Interviewer: What surface of the target, a DUF1844 domain-containing protein, does this nanobody cover? Both chains are numbered sequentially, without an antibody scheme.

Target: MDGEGKLKQSGSDLDKEHNGTDKFTQKKISKIPEASFSLFASSLVTQALISLGEVENPFLKTKEQNLDQAKFMIDTLQIIKDKTSGNLTDDETKLLETALYDLRMGYVEKTK

Starting nanobody: EVQLVESGGGVVQPGGSLRLSCAASGFLYRVQILYWYRQAAGIERELIASIFDPSDTNYVKSVKGRFTISRDNSENTMYLQMNSLRAEDTGLYYCATGFPLLFGLEEIKHWGQGTLVTVSS

Computed backbone of the complex, before any changes:
């Protein structure tokens, strides 16, 4: 069938070719993804989620809550949205809009 | 909390096609990276495809050109279209999601229970 696509399909491969070192615990290796605005923004959203206690802290493996830090992350995302206005794709804009809405709803729920 | 439910597995003849679905619940689906893994008997789970946004898809070489991953953010659903199936594609197929970490790191946070695909004559 297809043995001949070996040269043209050289984008990101998800194969774990070499299991050298997991830099968090010496047991895990993650493929480093291609850099993008969406990935960068999603990483900051993840930090906000950790601060809200919605996602486990990846080092402690527990859910913890720091609402001052969550607000800081949410405010930071808003600043980024404002500073990038007019320079984002539709998908990037939708990501920020959806994320900020959900994060703010979560923040309000946690402060009640 | 994110919950994942795979569906669409079944028995299919070699050369056939099958489409897997992964329905997700929970918030912030759009910011997560989505994955398909498969596990054949006696072998570790292997990552076979990932998707973050529609233009950012990745495949392992053994499925490239035969499988297509896609996502529908409005339905919170991910798909795997599997064409030209072979006996070695038999296995339990899992969807997974992960939140990206800073500096391009990631860790898979959530797994489905899997759906069985059997390719046999």
């Amino acid at each position: 069938m297809d043995g001949e696509g070996k040269l043209k399909q050289s984008g990101s491969d998800l194969d774990k070719e070499h299991n050298g070192t997991d830099k968090f615990t010496q047991k895990k290796i993650s493929k480093i993804p291609e850099a993008s605005f969406s990935l960068f923004a999603s990483s900051l959203v993840t930090q906000a989620l950790i601060s809200l206690g919605e996602v486990e802290n990846p080092f402690l493996k527990t859910k913890e809550q720091n609402l001052d830090q969550a607000k800081f992350m949410i405010d930071t995302l808003q600043i980024i949205k404002d500073k990038t206005s007019g320079n984002l794709t539709d998908d990037e804009t939708k990501l920020l809009e959806t994320a900020l809405y959900d994060l703010r709803m979560g923040y309000v729920e946690k402060t009640k | 909390e994110v919950q994942l439910v795979e569906s669409g597995g079944g028995v299919v003849q070699p050369g056939g096609s099958l489409r897997l679905s992964c329905a997700a619940s929970g918030f912030l689906y759009r910011v997560q990276i989505l994955y398909w893994y498969r596990q054949a008997a006696g072998i570790e789970r292997e990552l076979i495809a990932s998707i973050f946004d529609p233009s950012d898809t990745n495949y392992v070489k053994s499925v490239k050109g035969r499988f297509t991953i896609s996502r529908d953010n409005s339905e919170n659903t991910m798909y795997l279209q599997m064409n030209s199936l072979r006996a070695e594609d038999t296995g339990l197929y899992y969807c997974a999601t992960g939140f990206p970490l800073l500096f391009g790191l990631e860790e898979i946070k959530h797994w489905g229970q899997g759906t069985l695909v059997t390719v046999s004559s």

Designer: A largely helical surface, where target L39, V45, L49 and L95 mix with the small, polar S42, S43 and T46. All three binder CDR loops reach it. Every structure and binding effect here comes from computation, not experiment. Each candidate is compared with the template, the best design so far.

Interviewer: What does F to Y at position 99 do?

Designer: Binder F99, in CDR3, rests against target T46, L49 and V55. Predicted binding is about the same. Tyrosine keeps those contacts, probably because it keeps the ring, though the binder shifts and loses contact between its L28 and target V45, plus a hydrogen bond to target S43.

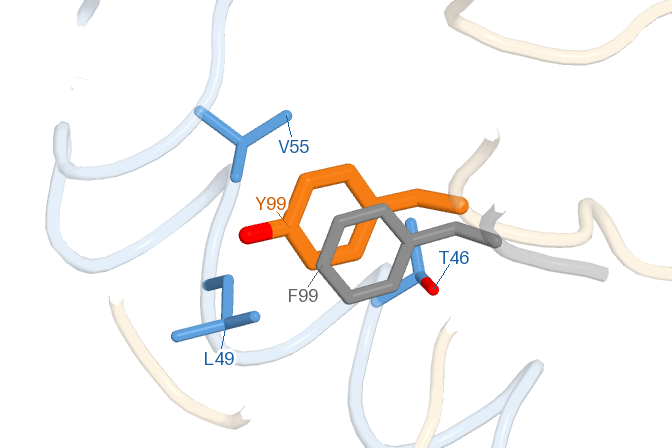
F to Y at position 99, with the old side chain gray, the new one orange, and target T46, L49 and V55 blue. In every panel, a dashed line is a polar contact in that particular model; the text counts only contacts that most of the models share.

Interviewer: And F to I at position 99, P to Q at 100 and L to Q at 102?

Designer: Next to F99, binder P100 touches target L39 and S42 and hydrogen-bonds through its backbone to T46. Binder L102 meets target S43. The combination is predicted to impair binding. No reliable pose emerges, so lost nonpolar packing is only a guess.

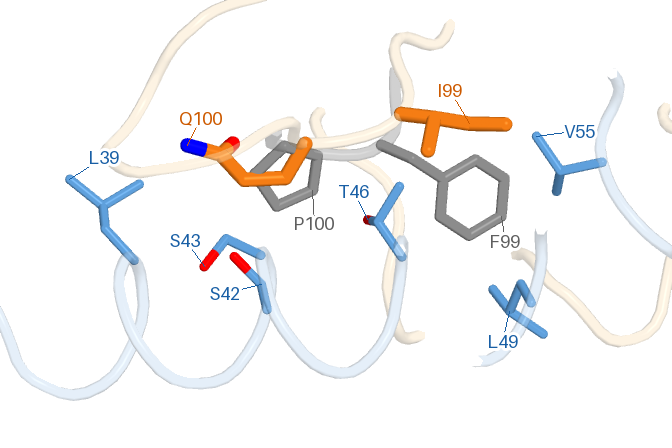
P to Q at position 100 and F to I at 99, with target L39, S42, T46 and L49.

Interviewer: What about E to W at position 107?

Designer: This CDR3 glutamate forms a salt bridge with target K61. Modelled binding hardly changes. Tryptophan lies against target E56 and P58 in a shifted pose, perhaps offsetting the lost charge pair.

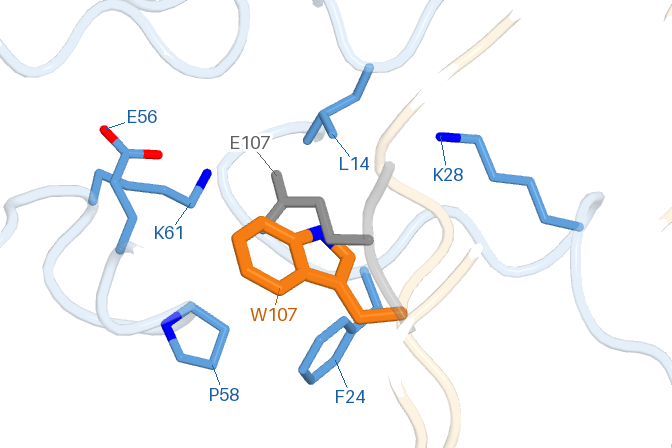
E to W at position 107, with target E56, P58 and K61.

Interviewer: F to Y at position 52, L to R at 101 and G to S at 104?

Designer: Binder F52, in CDR2, covers target S38, L39 and S42. Binder L101 contacts target P58 and S43, while binder G104 grazes target residues 31 to 33. This candidate is predicted to diminish binding. Its placement is uncertain, leaving the cause open.

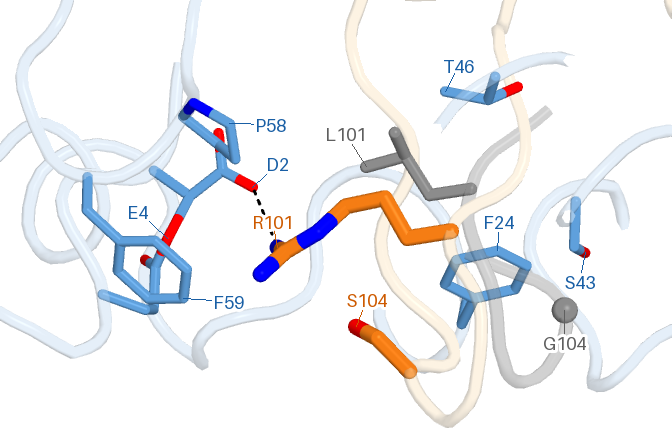
L to R at position 101 and G to S at 104, with target S43, T46 and P58.

Interviewer: How about F to K at position 99, L to I at 101 and L to P at 105?

Designer: Binder F99 and L101 touch the target, while L105 has no lasting contact. Together the edits are predicted to impair binding. There is no dependable pose, but lysine's charge may sit poorly beside target L49 and V55.

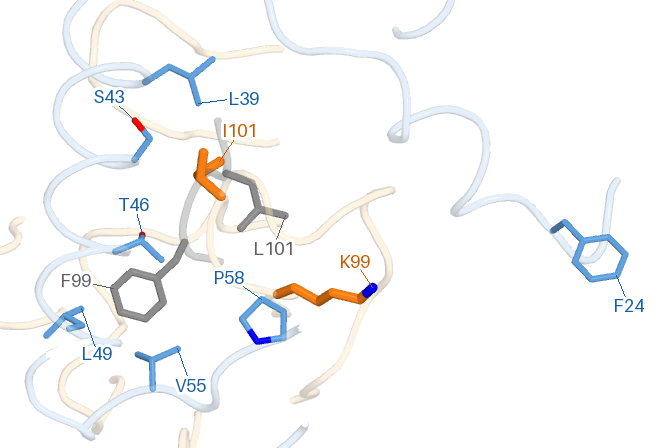
L to I at position 101 and F to K at 99, with target L49, V55 and P58.

Interviewer: P to T at position 100, alone?

Designer: Replacing the proline that meets target L39, S42 and T46 is predicted to diminish binding. The pose is unresolved. Proline restricts the backbone, so it may hold CDR3 in shape.

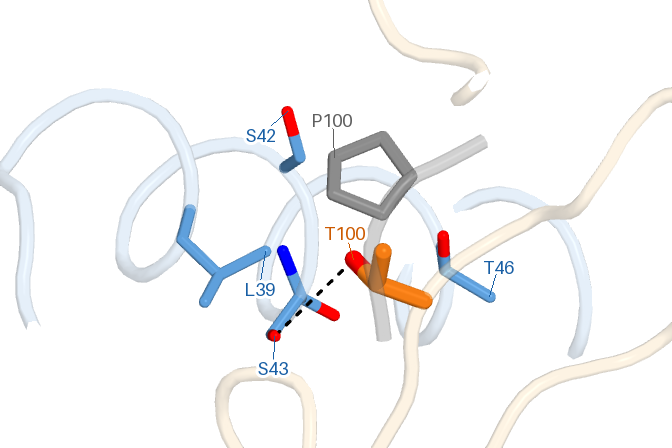
P to T at position 100, with target L39, S42 and T46.

Interviewer: And P to H at position 100?

Designer: The same contacts are at stake, and histidine too is predicted to impair binding, with no clear placement. A larger aromatic ring apparently cannot stand in for proline's compact one.

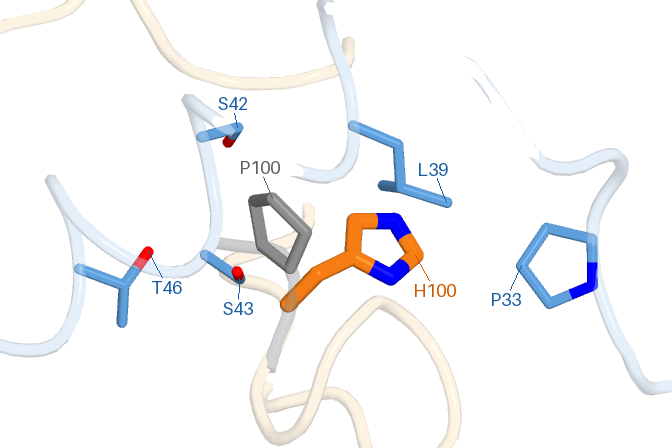
P to H at position 100, with target L39, S42 and T46.

Interviewer: What of V to Y at position 31, L to F at 102 and E to Q at 107?

Designer: Binder V31, in CDR1, touches target S42, V45 and L95; the other two meet target S43 and K61. Predicted binding stays level, in a different pose. The tyrosine hydrogen-bonds to target D102 and the phenylalanine adds target L44 and Q47, but the salt bridge and valine's backbone bond to target S42 disappear. Gains and losses may cancel.

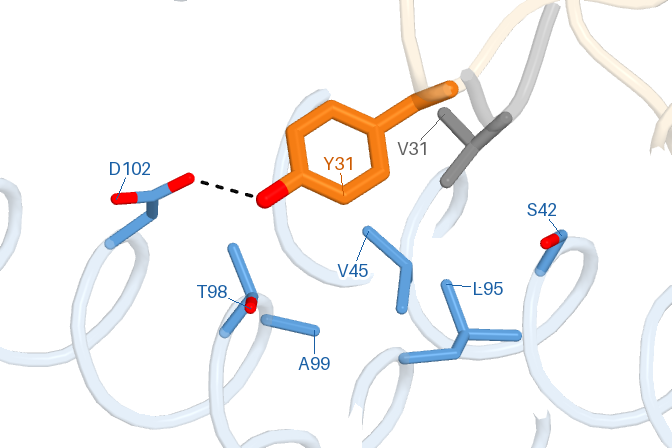
V to Y at position 31, with target S42, V45, L95 and D102.

Interviewer: N to D at position 58, P to L at 100 and K to W at 109?

Designer: Besides the proline's contacts, binder N58 touches target L14, and binder K109 brushes target V55 and E56. The set is predicted to diminish binding. No pose is trustworthy, though the single edits make losing proline a plausible cause.

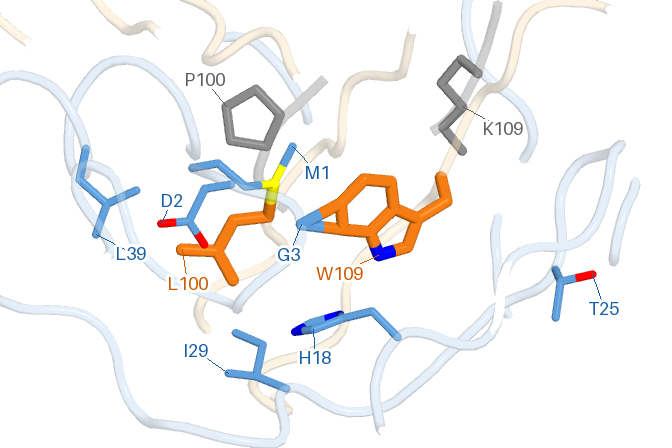
P to L at position 100 and K to W at 109, with target T25, I29 and L39.

Interviewer: F to N at position 52, F to S at 99 and G to V at 104?

Designer: Both rings lie along the target helix bearing L39 and L49, while the glycine makes only glancing contact. These edits are predicted to impair binding. The pose is uncertain, but small polar side chains probably cover that helix less well.

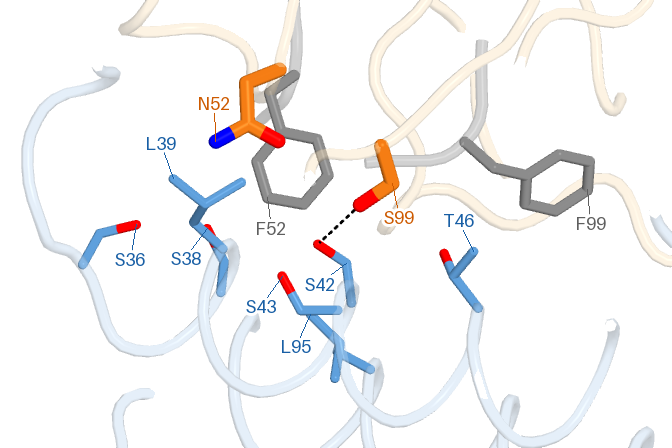
F to S at position 99 and F to N at 52, with target S38, L39, S42 and T46.

Interviewer: What about D to N at position 56?

Designer: This CDR2 aspartate has no consistent target partner. The edit is predicted to improve binding, and it enters the template. In a shifted pose, asparagine rests against target E34 and hydrogen-bonds to its backbone. The amide can donate a hydrogen bond where aspartate cannot, and it probably also avoids repelling that glutamate.

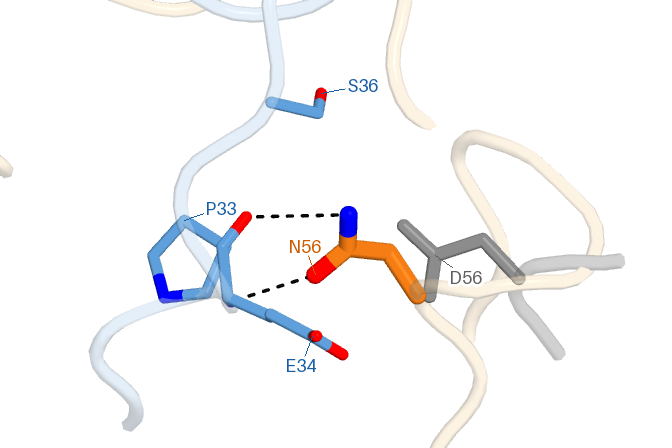
D to N at position 56, with target P33, E34 and S36.

Interviewer: On that template, N to D at position 58?

Designer: Binder N58, also in CDR2, now skims target K31. Computed binding is essentially unchanged. Aspartate also only skims the lysine, perhaps too loosely for its charge to matter, and is not kept.

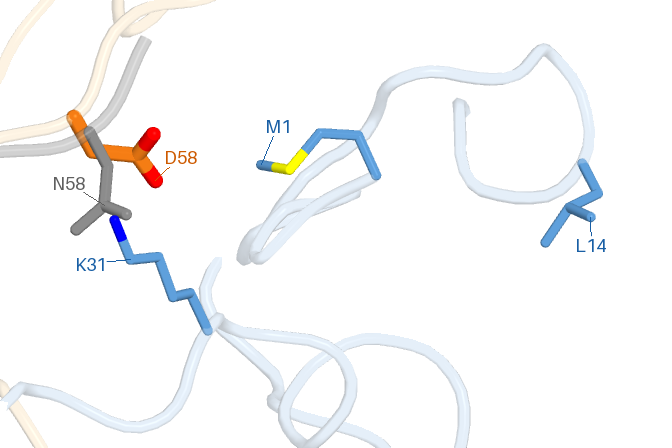
N to D at position 58, with target L14 and K31.

Interviewer: F to I at position 99, alone?

Designer: The ring still covers target T46, L49 and V55. Isoleucine is predicted to diminish binding sharply, and gives no reliable pose. Since tyrosine is tolerated, this patch seems to need a broad, flat ring as well as hydrophobicity.

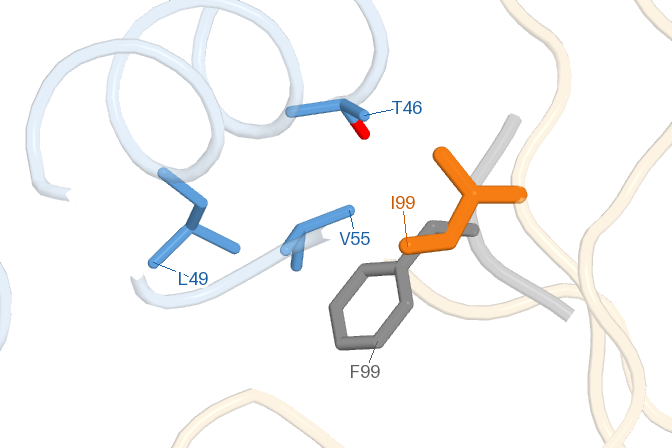
F to I at position 99, laid onto the template's pose, with target T46, L49 and V55.

Interviewer: And P to H at position 100 on this template?

Designer: The proline still meets target L39, S42 and T46. Again the edit is predicted to impair binding and leaves the placement unclear, consistent with proline shaping the loop.

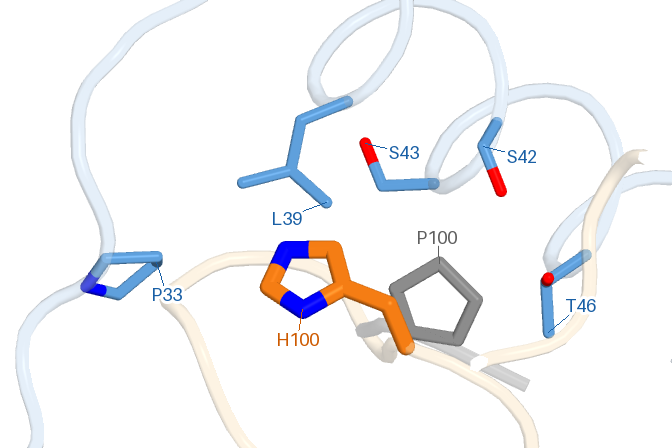
P to H at position 100, with target P33, L39, S42 and T46.

Interviewer: S to D at position 55, G to S at 104 and E to Q at 107?

Designer: The serine grazes target E34, the glycine grazes target I32, and the glutamate now lacks a stable partner. This candidate is predicted to diminish binding, although binder L102 gains contact with target F40. Positions 104 and 107 hold no contact. The aspartate stays near target E34, so repulsion may contribute.

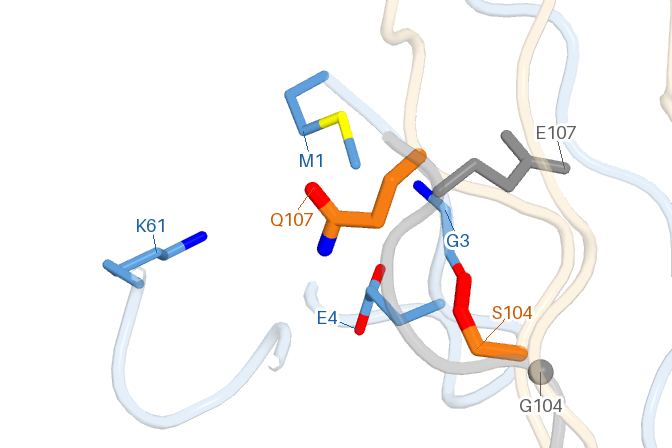
E to Q at position 107 and G to S at 104, with the old binder laid onto the new pose and target E4 and K61.

Interviewer: F to L at position 99, G to Q at 104 and E to P at 106?

Designer: The ring occupies its usual patch, the glycine brushes target I32, and the glutamate brushes target K27 and I29. The trio is predicted to impair binding severely. Without a dependable pose, ring loss and a distorted CDR3 both remain possible causes.

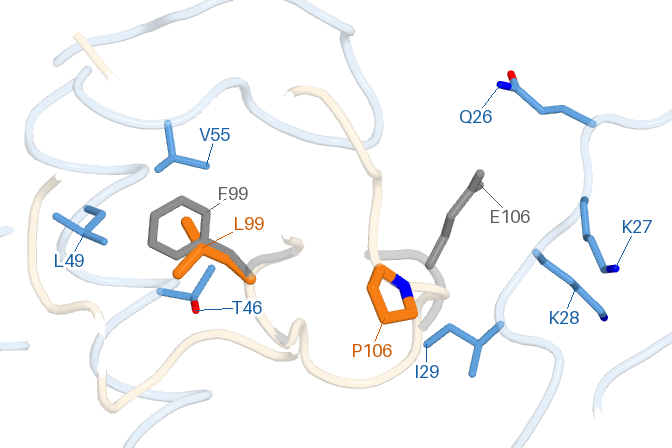
F to L at position 99 and E to P at 106, laid onto the template's pose, with target K27, I29, L49 and V55.

Interviewer: N to D at position 58, L to I at 101 and F to G at 103?

Designer: The asparagine skims target K31, the leucine leans on target P58, and the phenylalanine has no regular partner. This candidate is predicted to boost binding greatly and becomes the template. The pose shifts, and binder D58 forms a salt bridge with target K31. Binder L28 gains a backbone hydrogen bond to target D102, and binder S55 settles against target E34. The isoleucine only grazes target S43 and T46, and the glycine stays free. Since D58 alone makes little difference, the CDR3 edits may let the binder reseat, but neither is isolated.

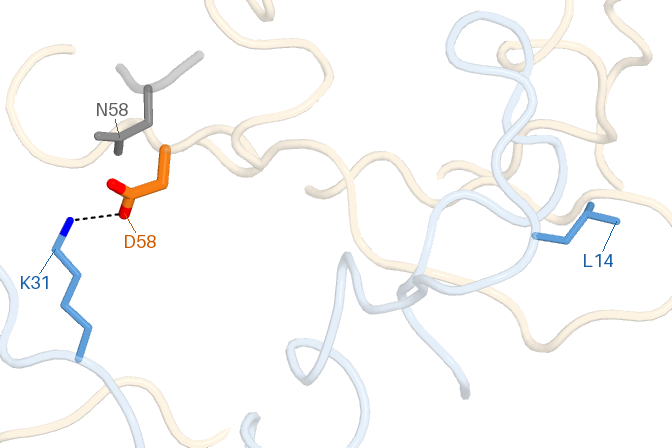
N to D at position 58, with target L14 and K31.

Interviewer: I to F at position 33, L to P at 105 and E to P at 106?

Designer: Binder I33, in CDR1, has no persistent contact; the leucine grazes target S30 and K31, and the glutamate target K28. The edits are predicted to diminish binding steeply, with no clear pose. These faint contacts don't explain it, though adjacent prolines could strain CDR3.

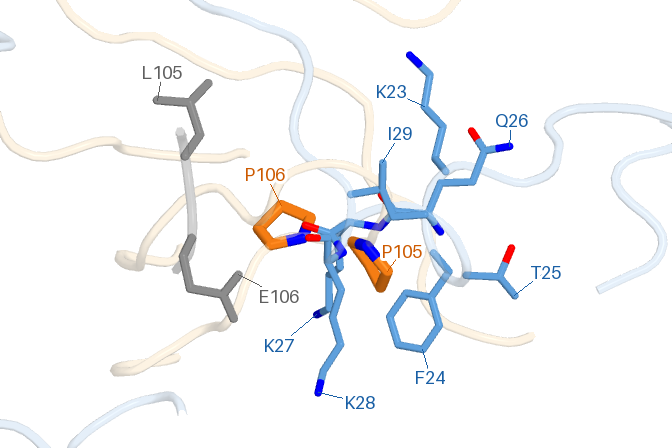
L to P at position 105 and E to P at 106, laid onto the template's pose, with target K27, K28 and I29.

Interviewer: F to L at position 99, L to P at 105 and E to T at 107?

Designer: The ring covers target T46, L49 and V55, the leucine brushes target S30 and K31, and the glutamate is unengaged. This set is predicted to impair binding greatly. Binder L99 keeps the ring's partners in a shifted pose, while the other two hold no contact. Leucine may fill the patch less well, or proline may bend the loop.

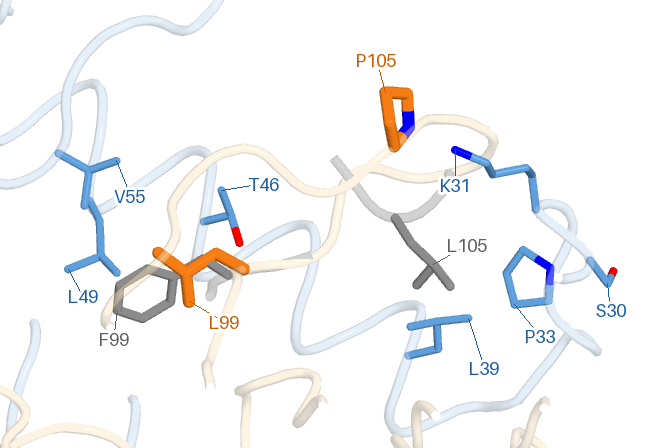
F to L at position 99 and L to P at 105, with target S30, K31, T46, L49 and V55.

Interviewer: Which design is best overall?

Designer: The one carrying D to N at position 56, N to D at 58, L to I at 101 and F to G at 103. Together these are predicted to improve binding greatly over the start, with moderate confidence in the modelled interface.

Final nanobody: EVQLVESGGGVVQPGGSLRLSCAASGFLYRVQILYWYRQAAGIERELIASIFDPSNTDYVKSVKGRFTISRDNSENTMYLQMNSLRAEDTGLYYCATGFPILGGLEEIKHWGQGTLVTVSS

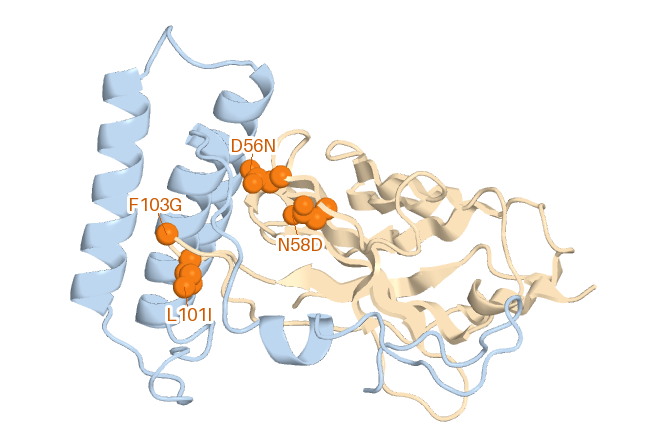
The final complex, with the target pale blue, the binder pale orange and side chains that differ from the start as orange spheres.

Interviewer: So what does this target want from a binder?

Designer: The predictions favor a nonpolar core with a polar rim. In the core, binder L28 and V31 cover the area around target V45, and binder F52 meets target L39, though none is varied alone. Position 99 prefers an aromatic ring, and position 100 proline. At the rim, they favor a neutral hydrogen-bond donor at 56 for target E34, and an acid at 58 for target K31 when accompanied by binder I101 and G103. Position 107 looks tolerant. They disfavor losing the ring at 99 or the proline at 100 and, from combined edits only, an acid at 55 or prolines at 105 and 106.